Researcher: The target is a GAF domain-containing protein from Burkholderiales, possibly just one domain of it: MQSNLRDLQAHLDRGGLLGGLAFLNARVAHRFTAVYWMHDMAMNVQALYDKQQESTANPFAVVPLRNSFCEMAMAQGHFVATDSPQDARLDGNPYQSVLGSYVGLPLVTTPGELYGTLCHYDLVARPIEDEEFAFLQSAARLLPRYLKTA

The starting binder is a nanobody: QVQLVESGGGLVQPGGSLRLSCAASGFTSSIILMAWFRQAPGKEREGVSWLGVDTGKATYVDSVKDRFTISRHNANNTVYLQMNMLKPEDTAIYYCAALSLDRGTQFTEEGFYWGQGTQVTVSS

Structure prediction before any mutation:
Amino acid sequence: MQSNLRDLQAHLDRGGLLGGLAFLNARVAHRFTAVYWMHDMAMNVQALYDKQQESTANPFAVVPLRNSFCEMAMAQGHFVATDSPQDARLDGNPYQSVLGSYVGLPLVTTPGELYGTLCHYDLVARPIEDEEFAFLQSAARLLPRYLKTA
Amino acid sequence: QVQLVESGGGLVQPGGSLRLSCAASGFTSSIILMAWFRQAPGKEREGVSWLGVDTGKATYVDSVKDRFTISRHNANNTVYLQMNMLKPEDTAIYYCAALSLDRGTQFTEEGFYWGQGTQVTVSS
């Protein structure tokens, strides 16, 4: 666990936020890993890593906040949907119908202000192992040091 | 060149049915969402139904639930809207829309590719 956090920090130091997201993404099967900033009732991407490197103009660049996966992650302290279409918690969000899986955690800056979310997601179903989720929670506590204030 | 071509619109009596089709072509990146919108005279364009392409998840605005069904033919990029129990208030131009991974700074109407629209008129 500590060596994994040291490795993450090294990637963040070397490659910025995107370098850190690439490191996190390499650990999971999920296609996308991203940091979103909550602003003006929307989630705005601050960095996104696409494992397949297809999306240069990401269609998820701005996501309405209401009934989003990100809103649920922030309200509940985390949100995990390994097979989103089968998850009734998501039935009310037409734009989230594209996602087959989501793992999200709130990012909180000092002194405890809610910034947005750190997430993995994919267009297909993807599980996350408990140990990897625990690591992602630790990553969510480290990442705020690397977020730019708008 | 990216194209979305709607068909199947027309005049129908109240209580009747229509099936709209939308053929997508020219996309070089993955289409991830297909949707139907409509614009009634003097009103803003509104979303009607959404289909996640990879997930198969269909979503509907409340006013058309249980009357409209969105579907997709897996072998091609054609999406359908089956409209049953049509009412005069369903009269509108219906637009097909698609969201592709090569586009979209917003997960809103601004991120979509749009068809030209097909007229649906529900009248006695």

Where do they meet?

Modeller: All structures and binding effects here are computed, and none is measured. Numbering is sequential along each chain, with no antibody scheme. In the binder's CDR1, I32 rests on target F60, and L33 on target Y95 and V98. CDR2 covers target P85, P94, S97 and L123, while CDR3 reaches target E54, P59, V62, Y95 and V98.

Researcher: What comes of the first step, S30A, D54Y and L101F in the binder?

Modeller: Beforehand, the S30 backbone hydrogen-bonds to target E54, D54 touches target L123, and L101 touches target E54 and P59. The result is a predicted gain, and it becomes the parent sequence, the best so far and the base for further mutations. A30 has no lasting contact, Y54 lies against target L123, and F101 meets target F32, P59 and L123. The rings may suit these nonpolar neighbours, but no single mutation can take the credit.

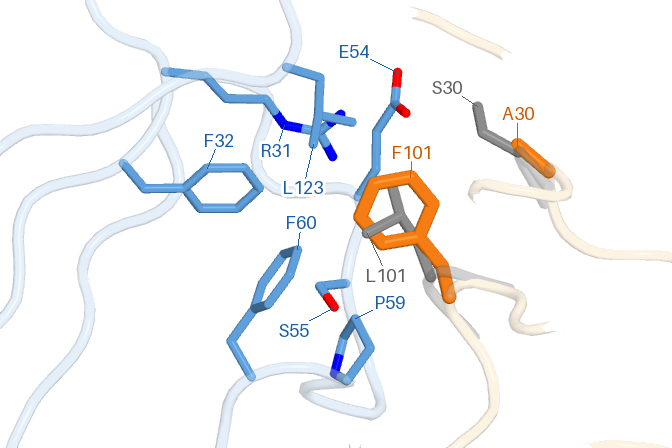
Binder L101F and S30A near target F32, E54, P59 and L123, with old side chains gray, new ones orange and target residues blue. These views use one predicted model apiece and draw its polar contacts as dashes; some don't hold up in repeat predictions, and the text doesn't count them.

Researcher: What about Y54E, F101L and G104V?

Modeller: Y54 and F101 make the contacts just described, and G104 skims target N58, P59, A61 and V62. Computed binding goes down sharply. No reliable pose emerges, so the cause is uncertain, though a charge beside target L123 or a stiffer CDR3 could contribute.

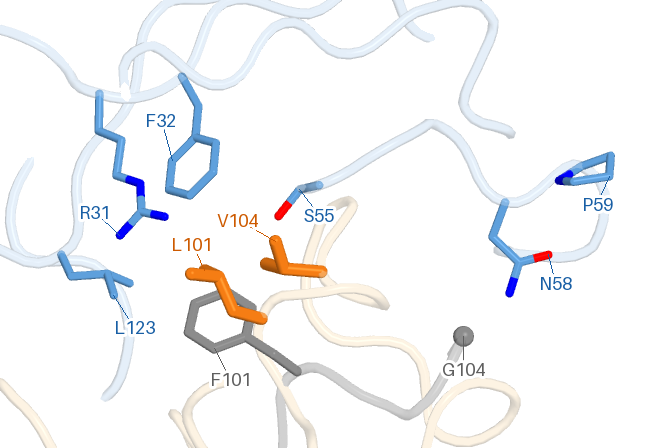
Binder F101L and G104V near target F32, N58, P59 and L123.

Researcher: And binder I32F, Y54L and S100D together?

Modeller: In the parent sequence, I32 sits on target P59, Y54 sits on target L123, and S100 grazes target P59. This is a much poorer predicted binder. It cannot be placed with confidence, so contacts cannot tell us which mutation is responsible.

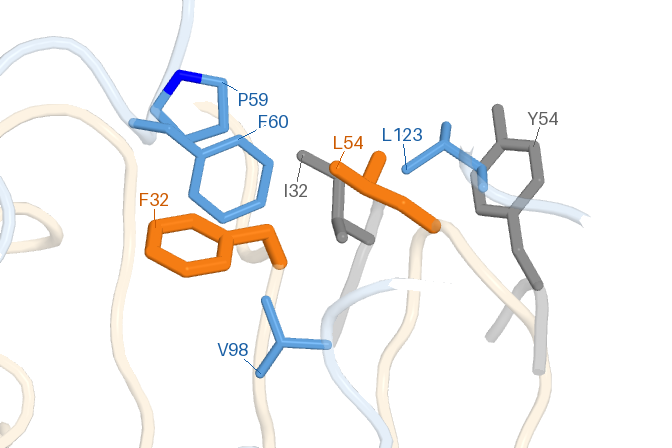
Binder I32F and Y54L near target P59, F60, V98 and L123.

Researcher: What does K57M do in CDR2?

Modeller: K57 lies along target P85, Q96 and S97. It hydrogen-bonds to the backbone of target P85, and its own backbone bonds to target S97. Predicted affinity is lower with methionine. The packing survives, but both bonds disappear, as does one from binder T59 to target S97. A wholly nonpolar side chain probably suits this polar patch less well.

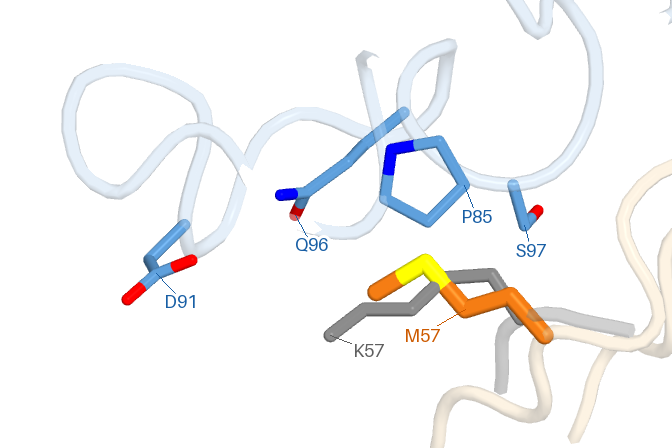
Binder K57M near target P85, D91, Q96 and S97.

Researcher: Binder G52 only brushes target S97. How does G52F fare?

Modeller: It brings a large predicted loss, with no dependable pose. There may be no room for a ring where CDR2 approaches the target helix.

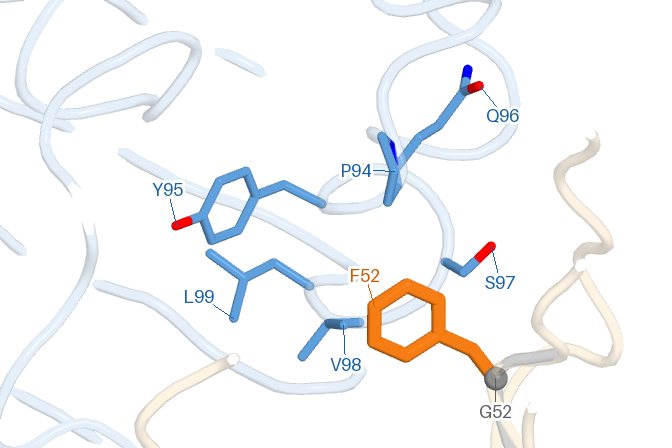
Binder G52F laid onto the earlier design's pose, near target P94 through L99.

Researcher: Suppose the binder takes K57R, L99F and Q106E.

Modeller: K57 holds target P85, Q96 and S97, binder L99 lightly touches target P59, and Q106 leans on target F60. The combination is predicted to be very harmful. The binder's placement becomes uncertain, and the effects of added bulk and altered charge cannot be separated.

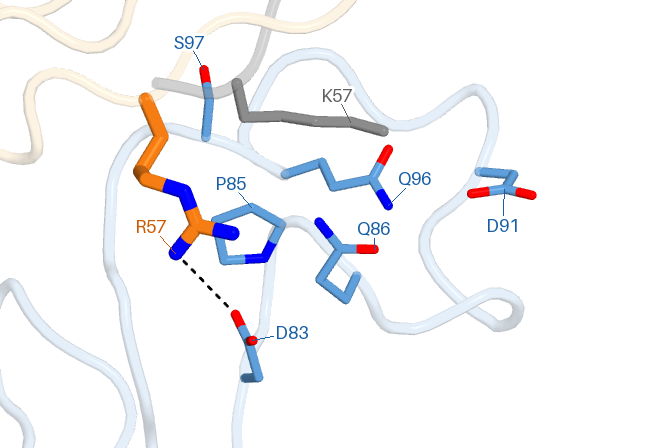
Binder K57R near target P85, D91, Q96 and S97.

Researcher: What happens with Y54G alone?

Modeller: This removes the ring resting on target L123, and predicted affinity is far lower. No trustworthy pose remains. Since only one residue changes, I infer that the side chain supplies useful packing, although glycine could also loosen CDR2.

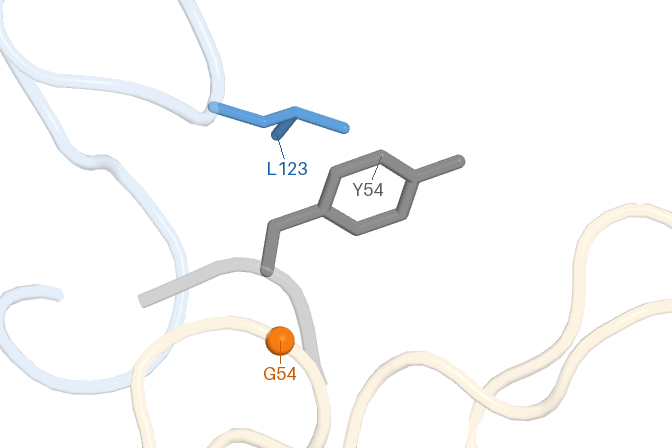
Binder Y54G beside target L123.

Researcher: How about T55N, K57Y and D102N?

Modeller: T55 touches target P85 and S97 and hydrogen-bonds to the latter's backbone. K57 engages the same patch, while D102 just reaches target A57. Computed binding drops steeply, and the complex has no settled arrangement. Disturbing two neighbouring CDR2 contacts is a plausible cause, but D102N cannot be excluded.

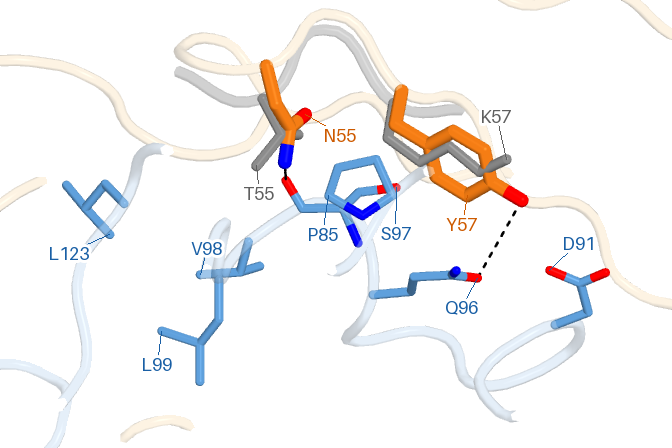
Binder T55N and K57Y near target P85, Q96, S97 and V98.

Researcher: And Y54H, at the binder residue that touches target L123?

Modeller: That is a predicted loss. Histidine still meets target L123, and contacts appear elsewhere: binder I32 with target F60, binder L99 with target P59, and a backbone hydrogen bond between binder G104 and target N58. Even so, the smaller, more polar ring may cover the leucine less well than tyrosine does.

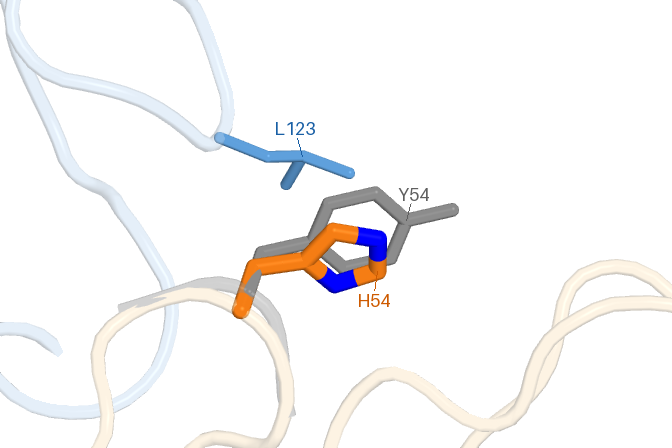
Binder Y54H beside target L123.

Researcher: Binder L33 rests against target V98. What does L33I do?

Modeller: It makes a far poorer predicted binder, without a reliable pose. The two residues are equal in size, so shape is the likely issue. Isoleucine branches next to the backbone and may not fit where leucine does.

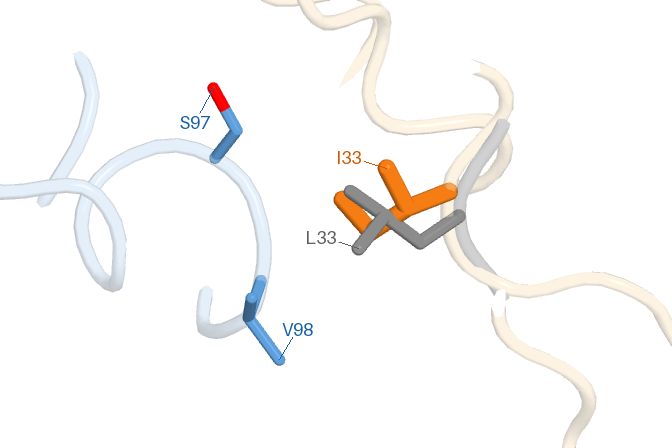
Binder L33I near target S97 and V98.

Researcher: What is the effect of T55Q?

Modeller: The threonine lies against target P85 and S97, bonded to the latter's backbone. Replacing it gives a large predicted loss. Yet glutamine keeps target P85 and bonds to the backbones of target Q96 and S97. Binder L33 and G52 also gain contacts with target S97, and binder T59 with target G92. These contacts do not explain the loss; perhaps the longer side chain fits only with strain.

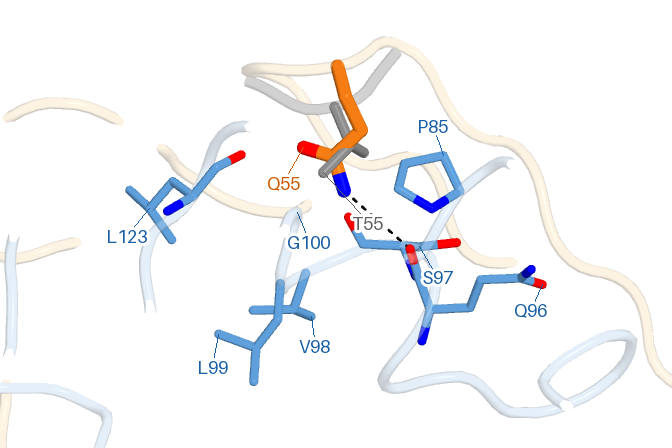
Binder T55Q near target P85, Q96, S97 and L123.

Researcher: Binder S29 has no persistent contact with the target. What about S29G?

Modeller: Computed binding goes up, and the mutation joins the parent sequence. G29 has no persistent contact either, though binder L99 now settles on target P59. The effect is presumably indirect, perhaps because glycine lets CDR1 adopt a more comfortable backbone shape.

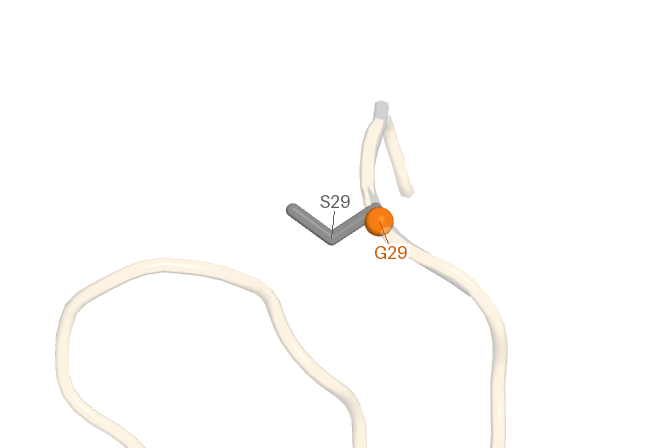
Binder S29G, with no target residue close enough to be drawn.

Researcher: And A30E, next door?

Modeller: A30 makes no regular contact with the target. Glutamate there is predicted to be harmful. It forms a salt bridge with target R31, and binder Q106 and F107 gain contacts with target V62, but it also sits near target E54. Repulsion between the two acids may outweigh the bridge.

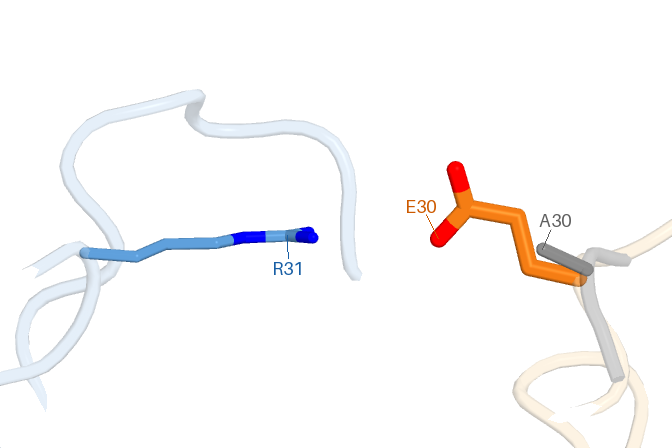
Binder A30E beside target R31.

Researcher: In CDR3, T105 grazes target N58 and P59. How does T105V compare?

Modeller: Predicted affinity is lower. Valine only brushes those residues and target V62, and a backbone hydrogen bond between binder F107 and target P59 is lost. As the two side chains are similar in shape, the threonine hydroxyl may help to organize the loop.

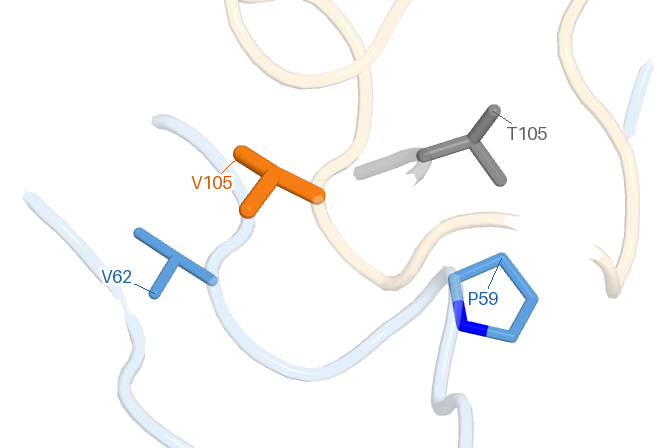
Binder T105V near target P59 and V62, with the old binder laid onto the new pose.

Researcher: What does K57R do by itself?

Modeller: The lysine still lies along target P85, Q96 and S97 with its hydrogen bonds intact. With arginine, computed binding goes down a long way. R57 keeps those bonds and adds a salt bridge to target D91 and a hydrogen bond to target Q96, although it stops packing against that glutamine and binder F101 loses target R31. The contacts hardly account for so large an effect. Possibly the broad guanidinium group is hard to accommodate.

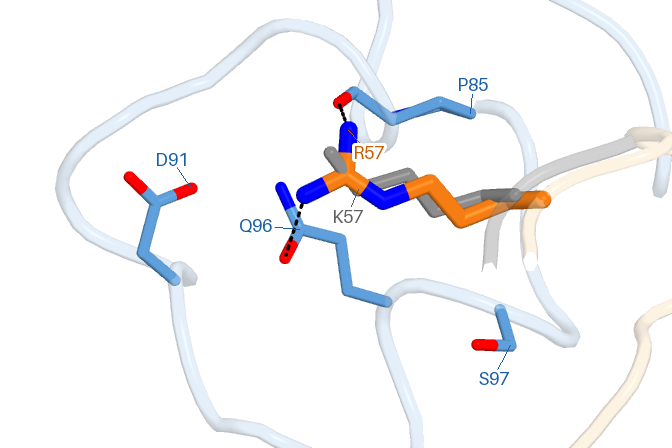
Binder K57R near target P85, D91, Q96 and S97.

Researcher: And K57Q, starting from those same lysine contacts?

Modeller: Predicted affinity is about unchanged, and the parent sequence keeps lysine. Glutamine retains the packing and the backbone bond to target S97. The bond to target P85 goes, as does binder T55's contact with that proline. Taken with methionine and arginine, this suggests that a modestly sized polar tip matters more than positive charge.

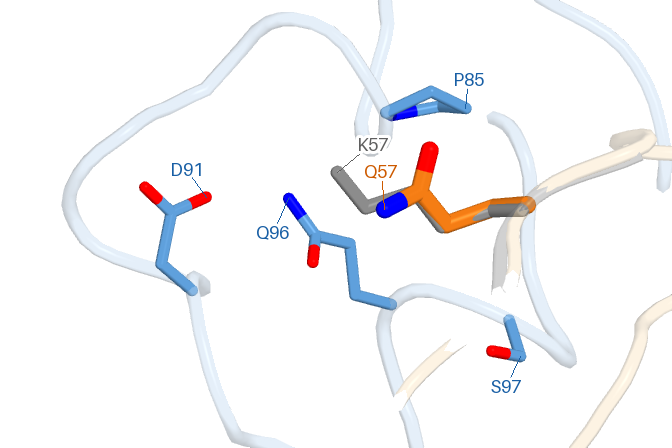
Binder K57Q near target P85, D91, Q96 and S97.

Researcher: Binder F101 now touches target R31, F32, P59 and L123. What follows from F101S?

Modeller: A predicted gain, so this becomes the parent sequence. The pose shifts, and S101 sits against target V62, hydrogen-bonding to its backbone. Binder A30 gains target P59, I32 gains target V98, and L33 gains target P94. Meanwhile T55 stops packing against target P85 and S97, and K57 loses its bond to target P85. The small polar residue probably lets the whole binder settle differently, so the benefit may extend beyond its own bond.

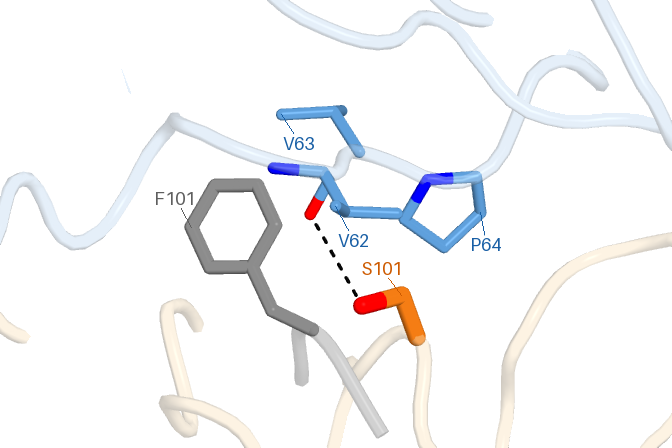
Binder F101S near target V62, V63 and P64, with the old binder laid onto the new pose.

Researcher: What about T55G in this pose?

Modeller: T55 now nestles against target V98, L99 and L123, still bonded to the backbone of target S97. Glycine is predicted to be very harmful. It makes only glancing contact with target L123, and binder I32 loses target F60. Threonine seems to suit this spot by combining compact packing with a hydrogen bond.

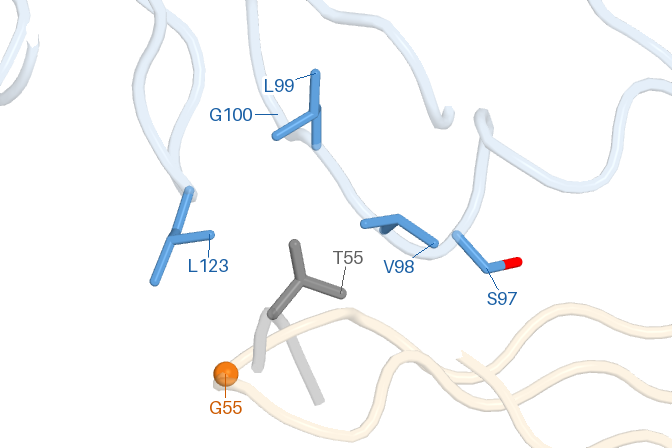
Binder T55G near target S97, V98, L99 and L123.

Researcher: Which design is best overall?

Modeller: The one from the F101S step, a far better predicted binder than the start, with a confidently modelled interface. Relative to the start it carries S29G, S30A, D54Y and L101S: QVQLVESGGGLVQPGGSLRLSCAASGFTGAIILMAWFRQAPGKEREGVSWLGVYTGKATYVDSVKDRFTISRHNANNTVYLQMNMLKPEDTAIYYCAALSSDRGTQFTEEGFYWGQGTQVTVSS

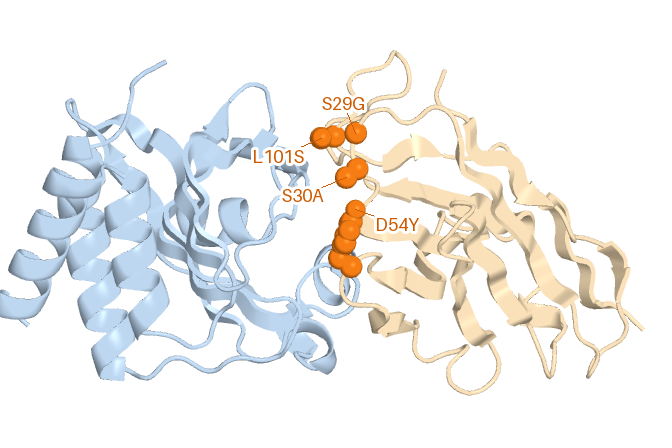
The whole final complex, with the target pale blue, the binder pale orange and side chains that differ from the start as orange spheres.

Researcher: So what does this target want from a binder?

Modeller: The predictions favor closely fitted nonpolar contacts with target P59, F60, P94, V98 and L123, together with hydrogen bonds to the backbones of target S97 and V62. On the binder, they favor leucine at 33, tyrosine at 54, threonine at 55 and serine at 101. At 57, lysine and glutamine do about equally well, at least before the pose shifts. Glycine is preferred at 29, probably for loop shape, and at 52, probably for space.

In the final model, binder I32 touches target F60 and V98, W50 and F112 meet target P94, and binder L99 meets target Y95. Binder R103 bonds to the backbone of target D40, and E109 forms a salt bridge with target R66. No step isolates the worth of these contacts.

The predictions argue against a bulky ring at binder position 52, isoleucine at 33, glycine or histidine at 54, glycine or glutamine at 55, methionine or arginine at 57, valine at 105, and glutamate at 30 near target E54. Several poorer predicted binders gain hydrogen bonds or salt bridges, so a new contact is best judged by how the whole interface fits around it.